The target is an ArnR1-like winged helix-turn-helix domain-containing protein from Nitrososphaerota, and the sequence used here may represent a single domain of it.

Target sequence: MPLNAAGWSNRGWLEIIEFILLMCENGARKTHVMYRCNLNSKQINQYLEFLLDSGMLEMIQERPSSKRYIYKTTDLGKKFIAHYKQLASLFTKAPPPSLT

The binder is a nanobody (VHH) of 119 residues, numbered sequentially along its chain rather than by an antibody convention.

Starting design: QVKLQESGGGLVQPGGSLRLSCASSVPLSSLAIMGWYRQAPGKQRELVAGINDESRAGYADSVKGRFTISRDDAKNTVFLQMNSLTTEDTAVYYCNAFGLSPSLPGAYWGQGTQVTVSS

Predicted starting complex, target first:
Amino acid sequence: MPLNAAGWSNRGWLEIIEFILLMCENGARKTHVMYRCNLNSKQINQYLEFLLDSGMLEMIQERPSSKRYIYKTTDLGKKFIAHYKQLASLFTKAPPPSLT
Amino acid sequence: QVKLQESGGGLVQPGGSLRLSCASSVPLSSLAIMGWYRQAPGKQRELVAGINDESRAGYADSVKGRFTISRDDAKNTVFLQMNSLTTEDTAVYYCNAFGLSPSLPGAYWGQGTQVTVSS
Repeated sequence: MPLNAAGWSNRGWLEIIEFILLMCENGARKTHVMYRCNLNSKQINQYLEFLLDSGMLEMIQERPSSKRYIYKTTDLGKKFIAHYKQLASLFTKAPPPSLT
Repeated sequence: QVKLQESGGGLVQPGGSLRLSCASSVPLSSLAIMGWYRQAPGKQRELVAGINDESRAGYADSVKGRFTISRDDAKNTVFLQMNSLTTEDTAVYYCNAFGLSPSLPGAYWGQGTQVTVSS
């Protein structure tokens, strides 16, 4: 993985990936994603590169013949959002206090 | 492709314990969230427990306090310790993982291991 997931307690890399994929479901500019996810330029480039390489995001022209590209979540990315939400429900519930 | 192989199932009396293992053919760092599902006869497969790469674990309400999921990255293995078993825990248990690398995208499943809780 190109990113450290040490932020699960603060904000996990899977949480960030889900947010990016959600932001990009209808297409989004890089600066919009960066702002909404509260990421610096280096961090957003690492996440976007990873998501493009994995096939969960694609770059498309914002309009025909536009020189501007936006990021859009692929069908694989949508499948990953669905699977992540299932498992994430286990993590958003407080586990029972157990010393055993 | 990722191969997940479960082991450790078997026959156990009510109140007993079992420890399931799921060995991965790739380093666990290549997989996002790993988990255990189970499917009882005539029922749909249900999520039992999940664990992330920082060893944070989550559990279905039906197993909280009785089951513990853990991981050993050096052995490429995830475990499910099951204590205080009841007949309602009888099922085939499946290991599951999500791959996030370009070569390993999507969900992967093991073949399952049978757990039977019976007197």

The site is largely helical. Its hydrophobic residues include Trp13, Leu14, Phe50, Leu76, Phe80, Tyr84, Leu87, Leu90 and Phe91, alongside polar ones such as Asp53, Ser54 and His83. The starting nanobody engages it through all three complementarity-determining regions (CDRs) and part of the framework. All structures and outcomes here come from computational predictions, not from measurements of binding. Each trial edits the reference, meaning the best design so far, and is compared with it. The first reference is the starting design.

Trial 1, p.Gly58Val+p.Ala107Ile, underperforms in silico. In the reference, Gly58 of CDR2 only grazes the target's Leu90 and Phe91, while Ala107 of CDR3 has no consistent partner. The variant yields no reliable bound structure, so its contacts are unknown. Hydrophobic, β-branched side chains might seem suited to such a surface, but they also demand space and restrict the backbone. This trial cannot apportion the loss between the edits, and neither is kept.

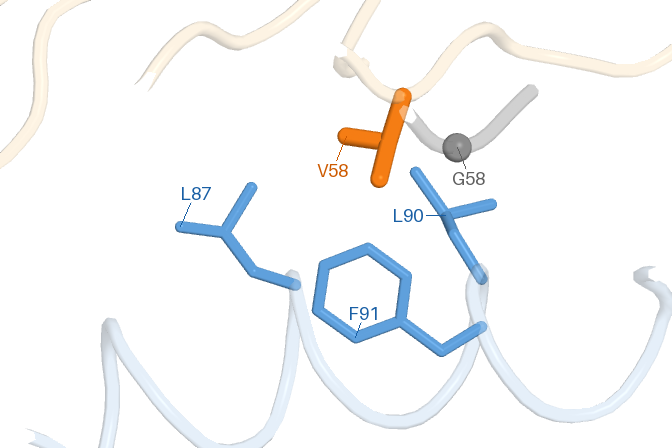
The p.Gly58Val edit beside the target's Leu87, Leu90 and Phe91, with the old side chain in gray, the new one in orange and target residues in blue, as in all close-ups. In every panel, a dashed line is a polar contact in that particular model; the text goes by what most predictions agree on, which may be fewer bonds.

In trial 2, p.Asn52Arg+p.Phe98Asn, predicted binding is weaker. Asn52 of CDR2 has no persistent contact beforehand, whereas Phe98 of CDR3 rests against the target's Phe80 and His83. The edited nanobody cannot be placed with confidence. Exchanging an aromatic ring for a small amide plausibly costs packing, although the long, charged arginine could also be responsible. The reference stands.

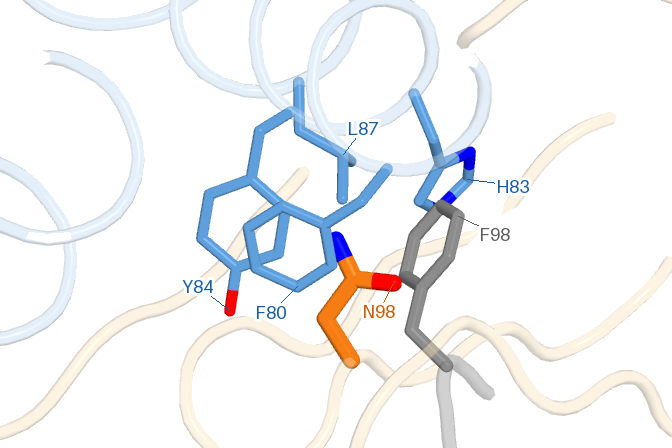
The p.Phe98Asn edit with the target's Phe80, His83, Tyr84 and Leu87.

Trial 3, p.Gly58Asn, is computed to be unfavorable and is discarded. The light contact of Gly58 with the target's Leu90 and Phe91 gives way to an uncertain binding mode. Because this edit is made alone, it shows that position 58 is sensitive in its own right. There may be little room for a side chain here, or the backbone may need a conformation that glycine adopts most easily.

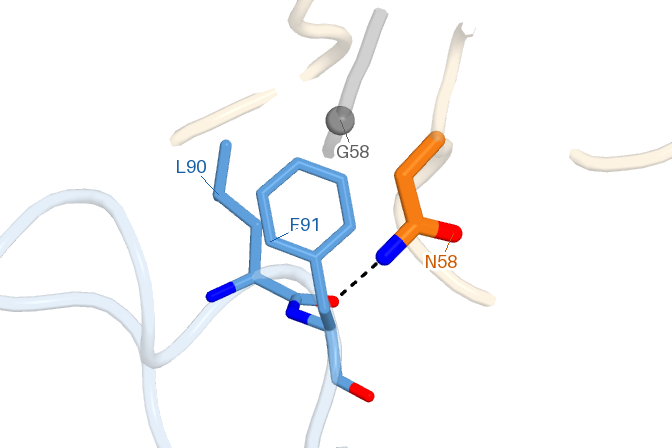
The p.Gly58Asn edit with the target's Leu90 and Phe91.

Trial 4, p.Ser103Arg+p.Pro105Ala, outperforms the reference in silico. The contacts do not reveal why. Position 103 of CDR3 has no steady partner as either serine or arginine, and Ala105 lies against the target's Leu76 just as proline does. Removing the proline ring may let the loop settle more comfortably, and arginine may alter the local electrostatics, but neither effect is isolated. Both edits pass into the new reference.

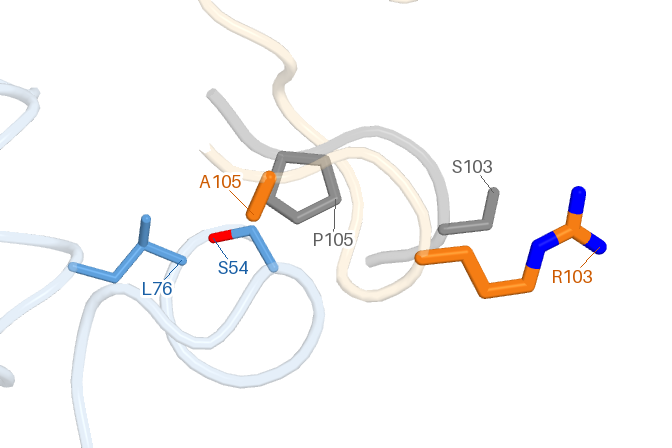
The p.Ser103Arg+p.Pro105Ala edits with the target's Ser54 and Leu76.

Trial 5, p.Ile33Arg, is predicted to be severely damaging. In the reference, Ile33 of CDR1 nestles among the target's Leu14, Tyr84, Leu87 and Phe91, and with arginine no dependable complex emerges. This hydrophobic patch offers little to compensate a charged group for the loss of its surrounding water, and it probably fits the compact isoleucine much better. Ile33 is retained.

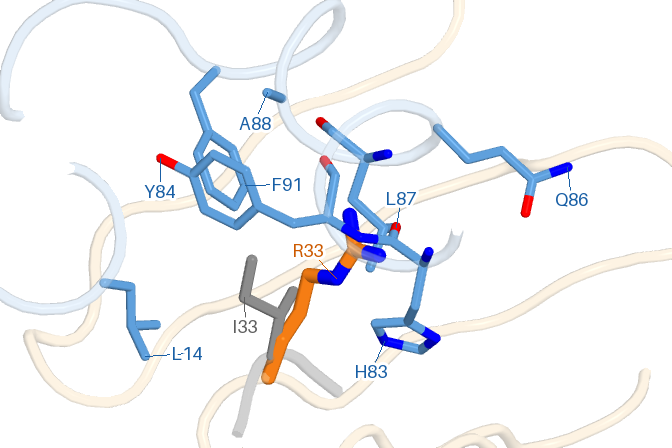
The p.Ile33Arg edit, laid onto the earlier design's pose, with the target's Leu14, His83, Tyr84, Gln86, Leu87, Ala88 and Phe91.

With trial 6, p.Ile33Val+p.Ala105Leu, predicted binding is much weaker. The edits shorten the side chain that meets the target's Leu14, Tyr84, Leu87 and Phe91, and enlarge the one beside its Leu76. No trustworthy pose remains in which to inspect them. Valine could leave the first patch underfilled, leucine could crowd CDR3, or both could contribute. Neither edit is carried forward.

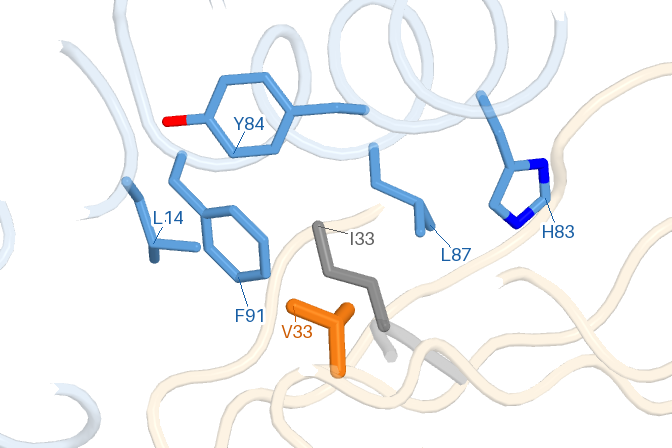
The p.Ile33Val edit with the target's Leu14, His83, Tyr84, Leu87 and Phe91.

Trial 7, p.Gly58Ser, is predicted to destabilize the complex greatly. Where glycine brushes the target's Leu90 and Phe91, even this small side chain leaves the nanobody without a well-defined placement. Valine, asparagine and serine differ in size and polarity, yet each appears in a poorer variant. The simplest inference is that the absence of a side chain matters, for close approach or for backbone geometry. Gly58 stays.

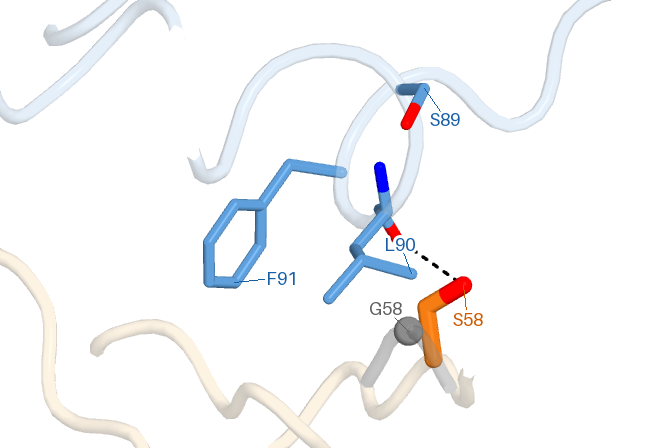
The p.Gly58Ser edit with the target's Ser89, Leu90 and Phe91.

Trial 8, p.Phe98Tyr, underperforms by a wide margin in silico. In the current reference, the Phe98 ring is surrounded by the target's Leu76, Lys79, Phe80 and His83, whereas the tyrosine variant has no credible docked arrangement. The only addition is a hydroxyl group, which may lack either space or a hydrogen-bond partner. Together with the earlier asparagine variant, this suggests a need for a nonpolar ring of closely matched size. The edit is dropped.

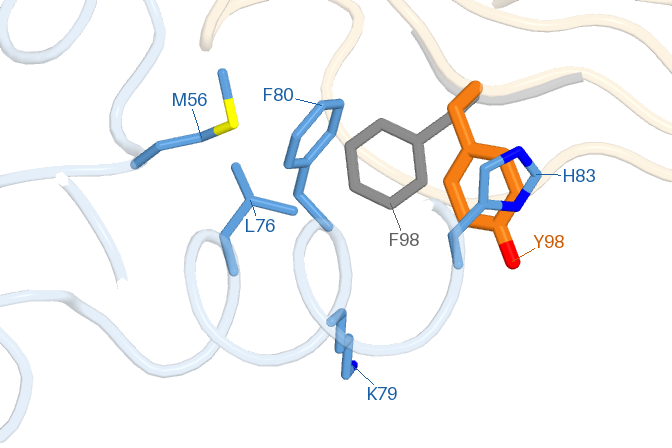
The p.Phe98Tyr edit, laid onto the earlier design's pose, with the target's Met56, Leu76, Lys79, Phe80 and His83.

Trial 9, p.Glu54Asp, is predicted to be tolerated, with essentially no change. Neither acid at this CDR2 position holds a lasting contact with the target. Shortening a peripheral side chain while preserving its charge would be expected to matter little. The reference keeps Glu54.

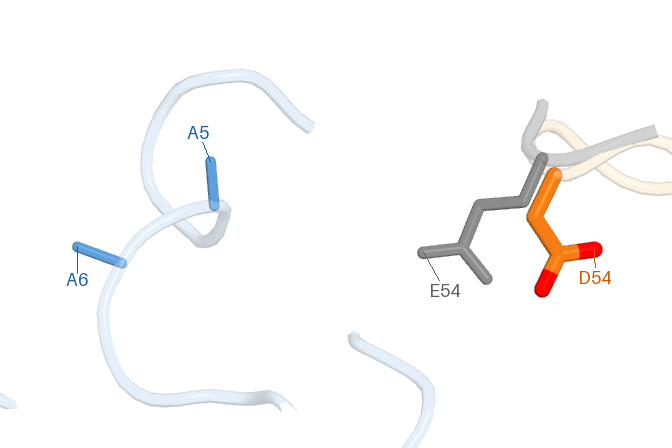
The p.Glu54Asp edit with the target's Ala5 and Ala6.

Trial 10, p.Ala32Asp+p.Asn96Trp, is computed to be highly unfavorable. Before editing, Ala32 of CDR1 makes marginal contact with the target's Leu14 and Phe80, and Asn96 of CDR3 just reaches its His83. Afterwards the binding mode is unresolved. A carboxylate beside hydrophobic residues and a bulky indole in place of a small amide are both plausible liabilities, which this trial cannot separate. Both edits are set aside.

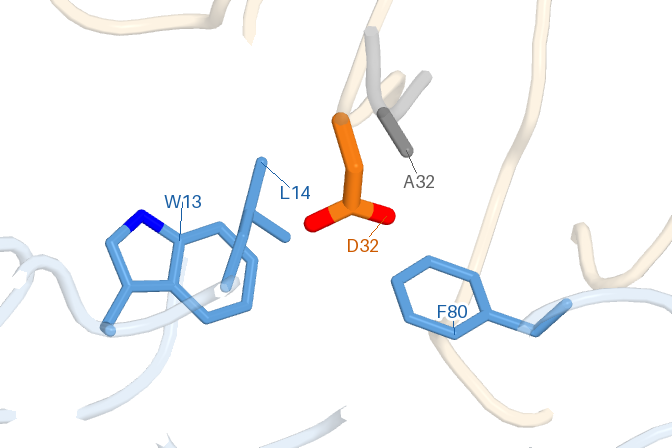
The p.Ala32Asp edit, laid onto the earlier design's pose, with the target's Trp13, Leu14 and Phe80.

Trial 11, p.Ser101Phe, is predicted to be advantageous. Ser101 of CDR3 only skims the target's Ser54, but phenylalanine reaches its Phe50, and the neighboring binder residue Leu100 gains contact with the target's Met56. The new ring probably covers hydrophobic surface that serine leaves unused, and may help seat the adjacent part of the loop. This variant becomes the reference.

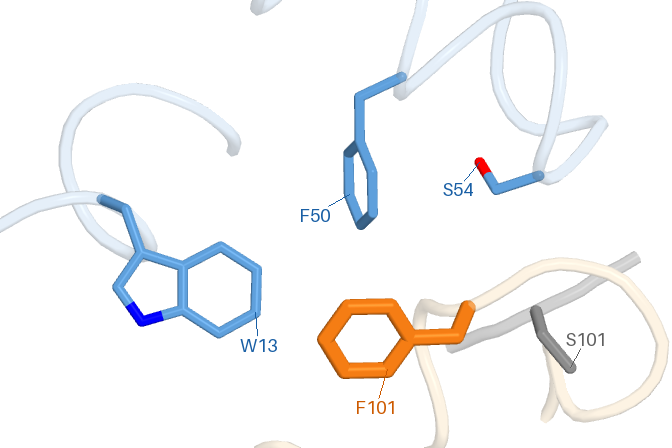
The p.Ser101Phe edit with the target's Trp13, Phe50 and Ser54.

For trial 12, p.Ala107Asp, predicted binding is stronger. Alanine at this CDR3 position has no regular partner, whereas aspartate lies against the target's His83 and forms a hydrogen bond with it. The binder's Phe98 also picks up contact with the target's Leu76. A short carboxylate is a good acceptor for an imidazole NH, so the gain probably reflects a specific polar pairing next to the hydrophobic contacts. Asp107 is carried forward.

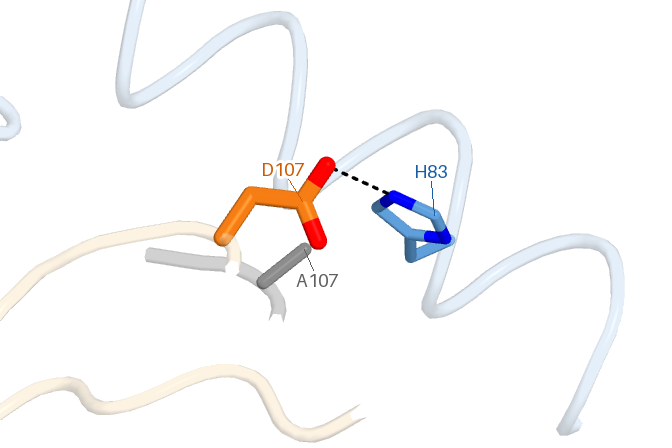
The p.Ala107Asp edit with the target's His83.

Trial 13, p.Pro102Leu, is predicted to be very damaging. Proline and leucine both touch the target's Asp53, so the contacts alone do not account for the result. Proline may hold CDR3 in a shape that presents Leu100 and Phe101 to the target, a restraint that leucine cannot supply. The reference keeps Pro102.

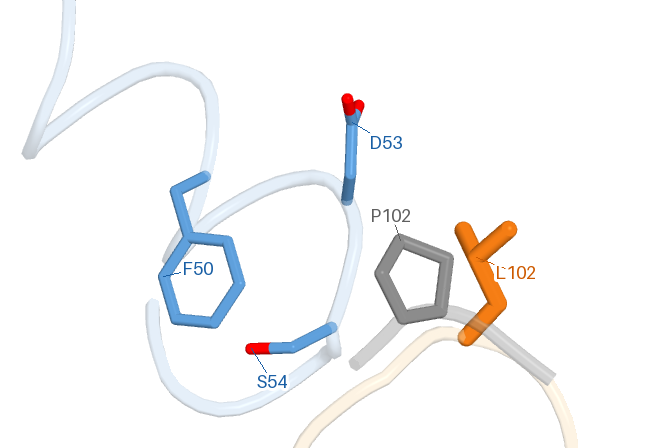
The p.Pro102Leu edit with the target's Phe50, Asp53 and Ser54.

Trial 14, p.Asn52Thr, is predicted to stabilize the complex. Asn52 of CDR2 is at the fringe of the target's Leu14 and Phe91 in this reference, and threonine makes firmer contact with both. Nearby, the binder's Ile33 exchanges the target's Phe80 for His83. Threonine's methyl group likely suits these nonpolar neighbors better than an amide does, without the length or charge of the arginine tried earlier. The edit joins the reference.

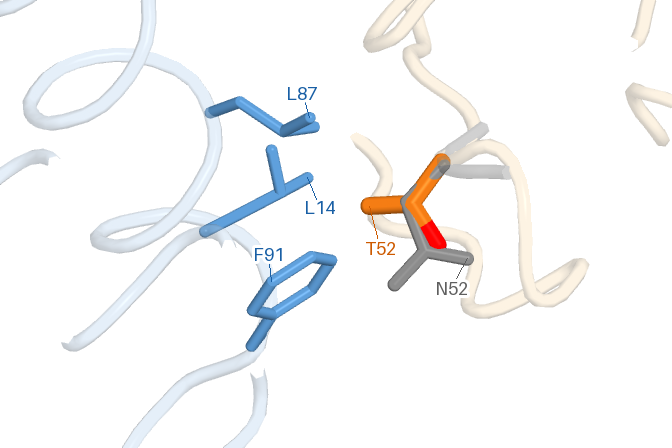
The p.Asn52Thr edit with the target's Leu14, Leu87 and Phe91.

In trial 15, p.Asp107Gly, predicted binding is far weaker. Position 107 loses both its hydrogen bond and its packing with the target's His83, and the nanobody shifts. Ile33, Thr52 and Phe98 of the binder part from the target's His83, Leu14 and Leu76, respectively. Phe98 now meets the target's Tyr84 and Leu87, and Arg103 forms a backbone-to-backbone hydrogen bond with its Ser54, but these contacts do not compensate. Asp107 thus appears to help fix the pose, although the added flexibility of glycine may also contribute. The aspartate is retained.

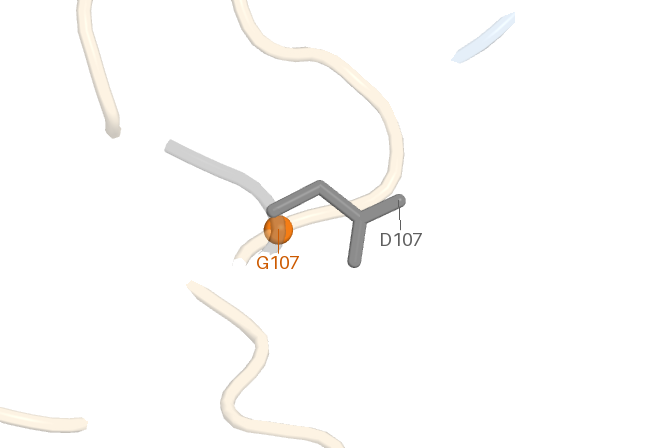
The p.Asp107Gly edit, with the old binder laid onto the new pose and no target residue close enough to be drawn.

Trial 16, p.Ala105Trp, underperforms markedly in silico. Ala105 sits against the target's Ser54 in this reference. Tryptophan extends to Phe50, Met56 and Leu76 as well, and forms a hydrogen bond to the Ser54 backbone. At the same time, however, the binder's Leu100 loses the target's Phe50, Met56 and Phe80. The indole appears to compete for the surface that Leu100 occupies, so a better-connected residue yields a poorer interface overall. The edit is not kept.

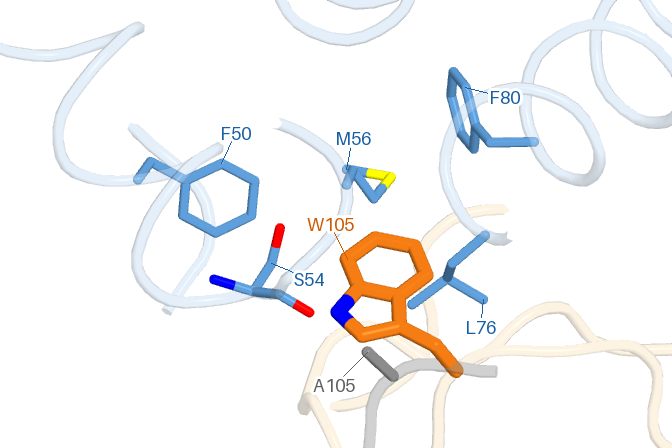
The p.Ala105Trp edit with the target's Phe50, Ser54, Met56, Leu76 and Phe80.

The best design overall is that of trial 14, which differs from the start by p.Asn52Thr+p.Ser101Phe+p.Ser103Arg+p.Pro105Ala+p.Ala107Asp. It greatly outperforms the starting design in silico, and its interface is predicted with confidence.

Final design: QVKLQESGGGLVQPGGSLRLSCASSVPLSSLAIMGWYRQAPGKQRELVAGITDESRAGYADSVKGRFTISRDDAKNTVFLQMNSLTTEDTAVYYCNAFGLFPRLAGDYWGQGTQVTVSS

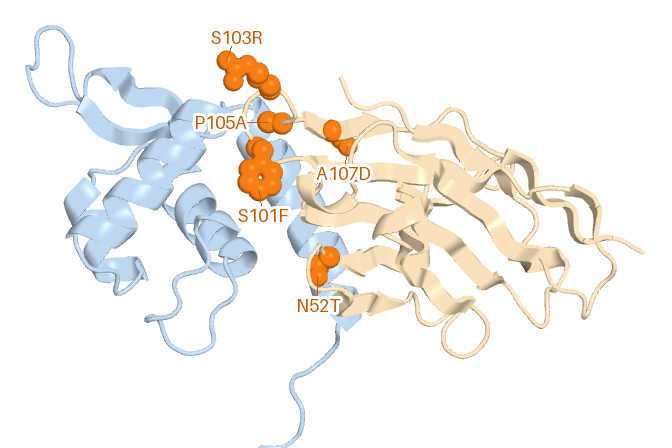
The whole final complex, with the target in pale blue, the binder in pale orange and the side chains that differ from the start as orange spheres.

Against this target, the predictions favor a closely fitted hydrophobic interface supported by specific hydrogen bonds. In CDR3, Phe98 supplies a nonpolar ring for the target's Met56, Leu76, Lys79, Phe80 and His83. The aliphatic Leu100 lies among the target's Trp13, Phe50, Met56 and Phe80, and the aromatic Phe101 covers its Pro2, Trp13 and Phe50. In the other loops, the favored residues are isoleucine at position 33, against the target's His83, Tyr84 and Leu87, and the compact threonine at position 52, against its Leu14 and Phe91.

The polar contacts center on the target's His83, for which the predictions favor aspartate at binder position 107. The binder's Tyr37 and Asn96 also form hydrogen bonds with this histidine in the final model. Its Asp53 bonds to the target's Trp13, and framework Leu47 rests on the target's Gln86, Leu87 and Leu90. None of these four binder residues is varied alone, so their importance is inferred from the structure.

The predictions also favor keeping Gly58 and Pro102 in the binder, with a small residue at position 105. They argue against a charge at position 33, added polarity at position 98, glycine at position 107, and bulk that displaces Leu100 from the target's hydrophobic surface.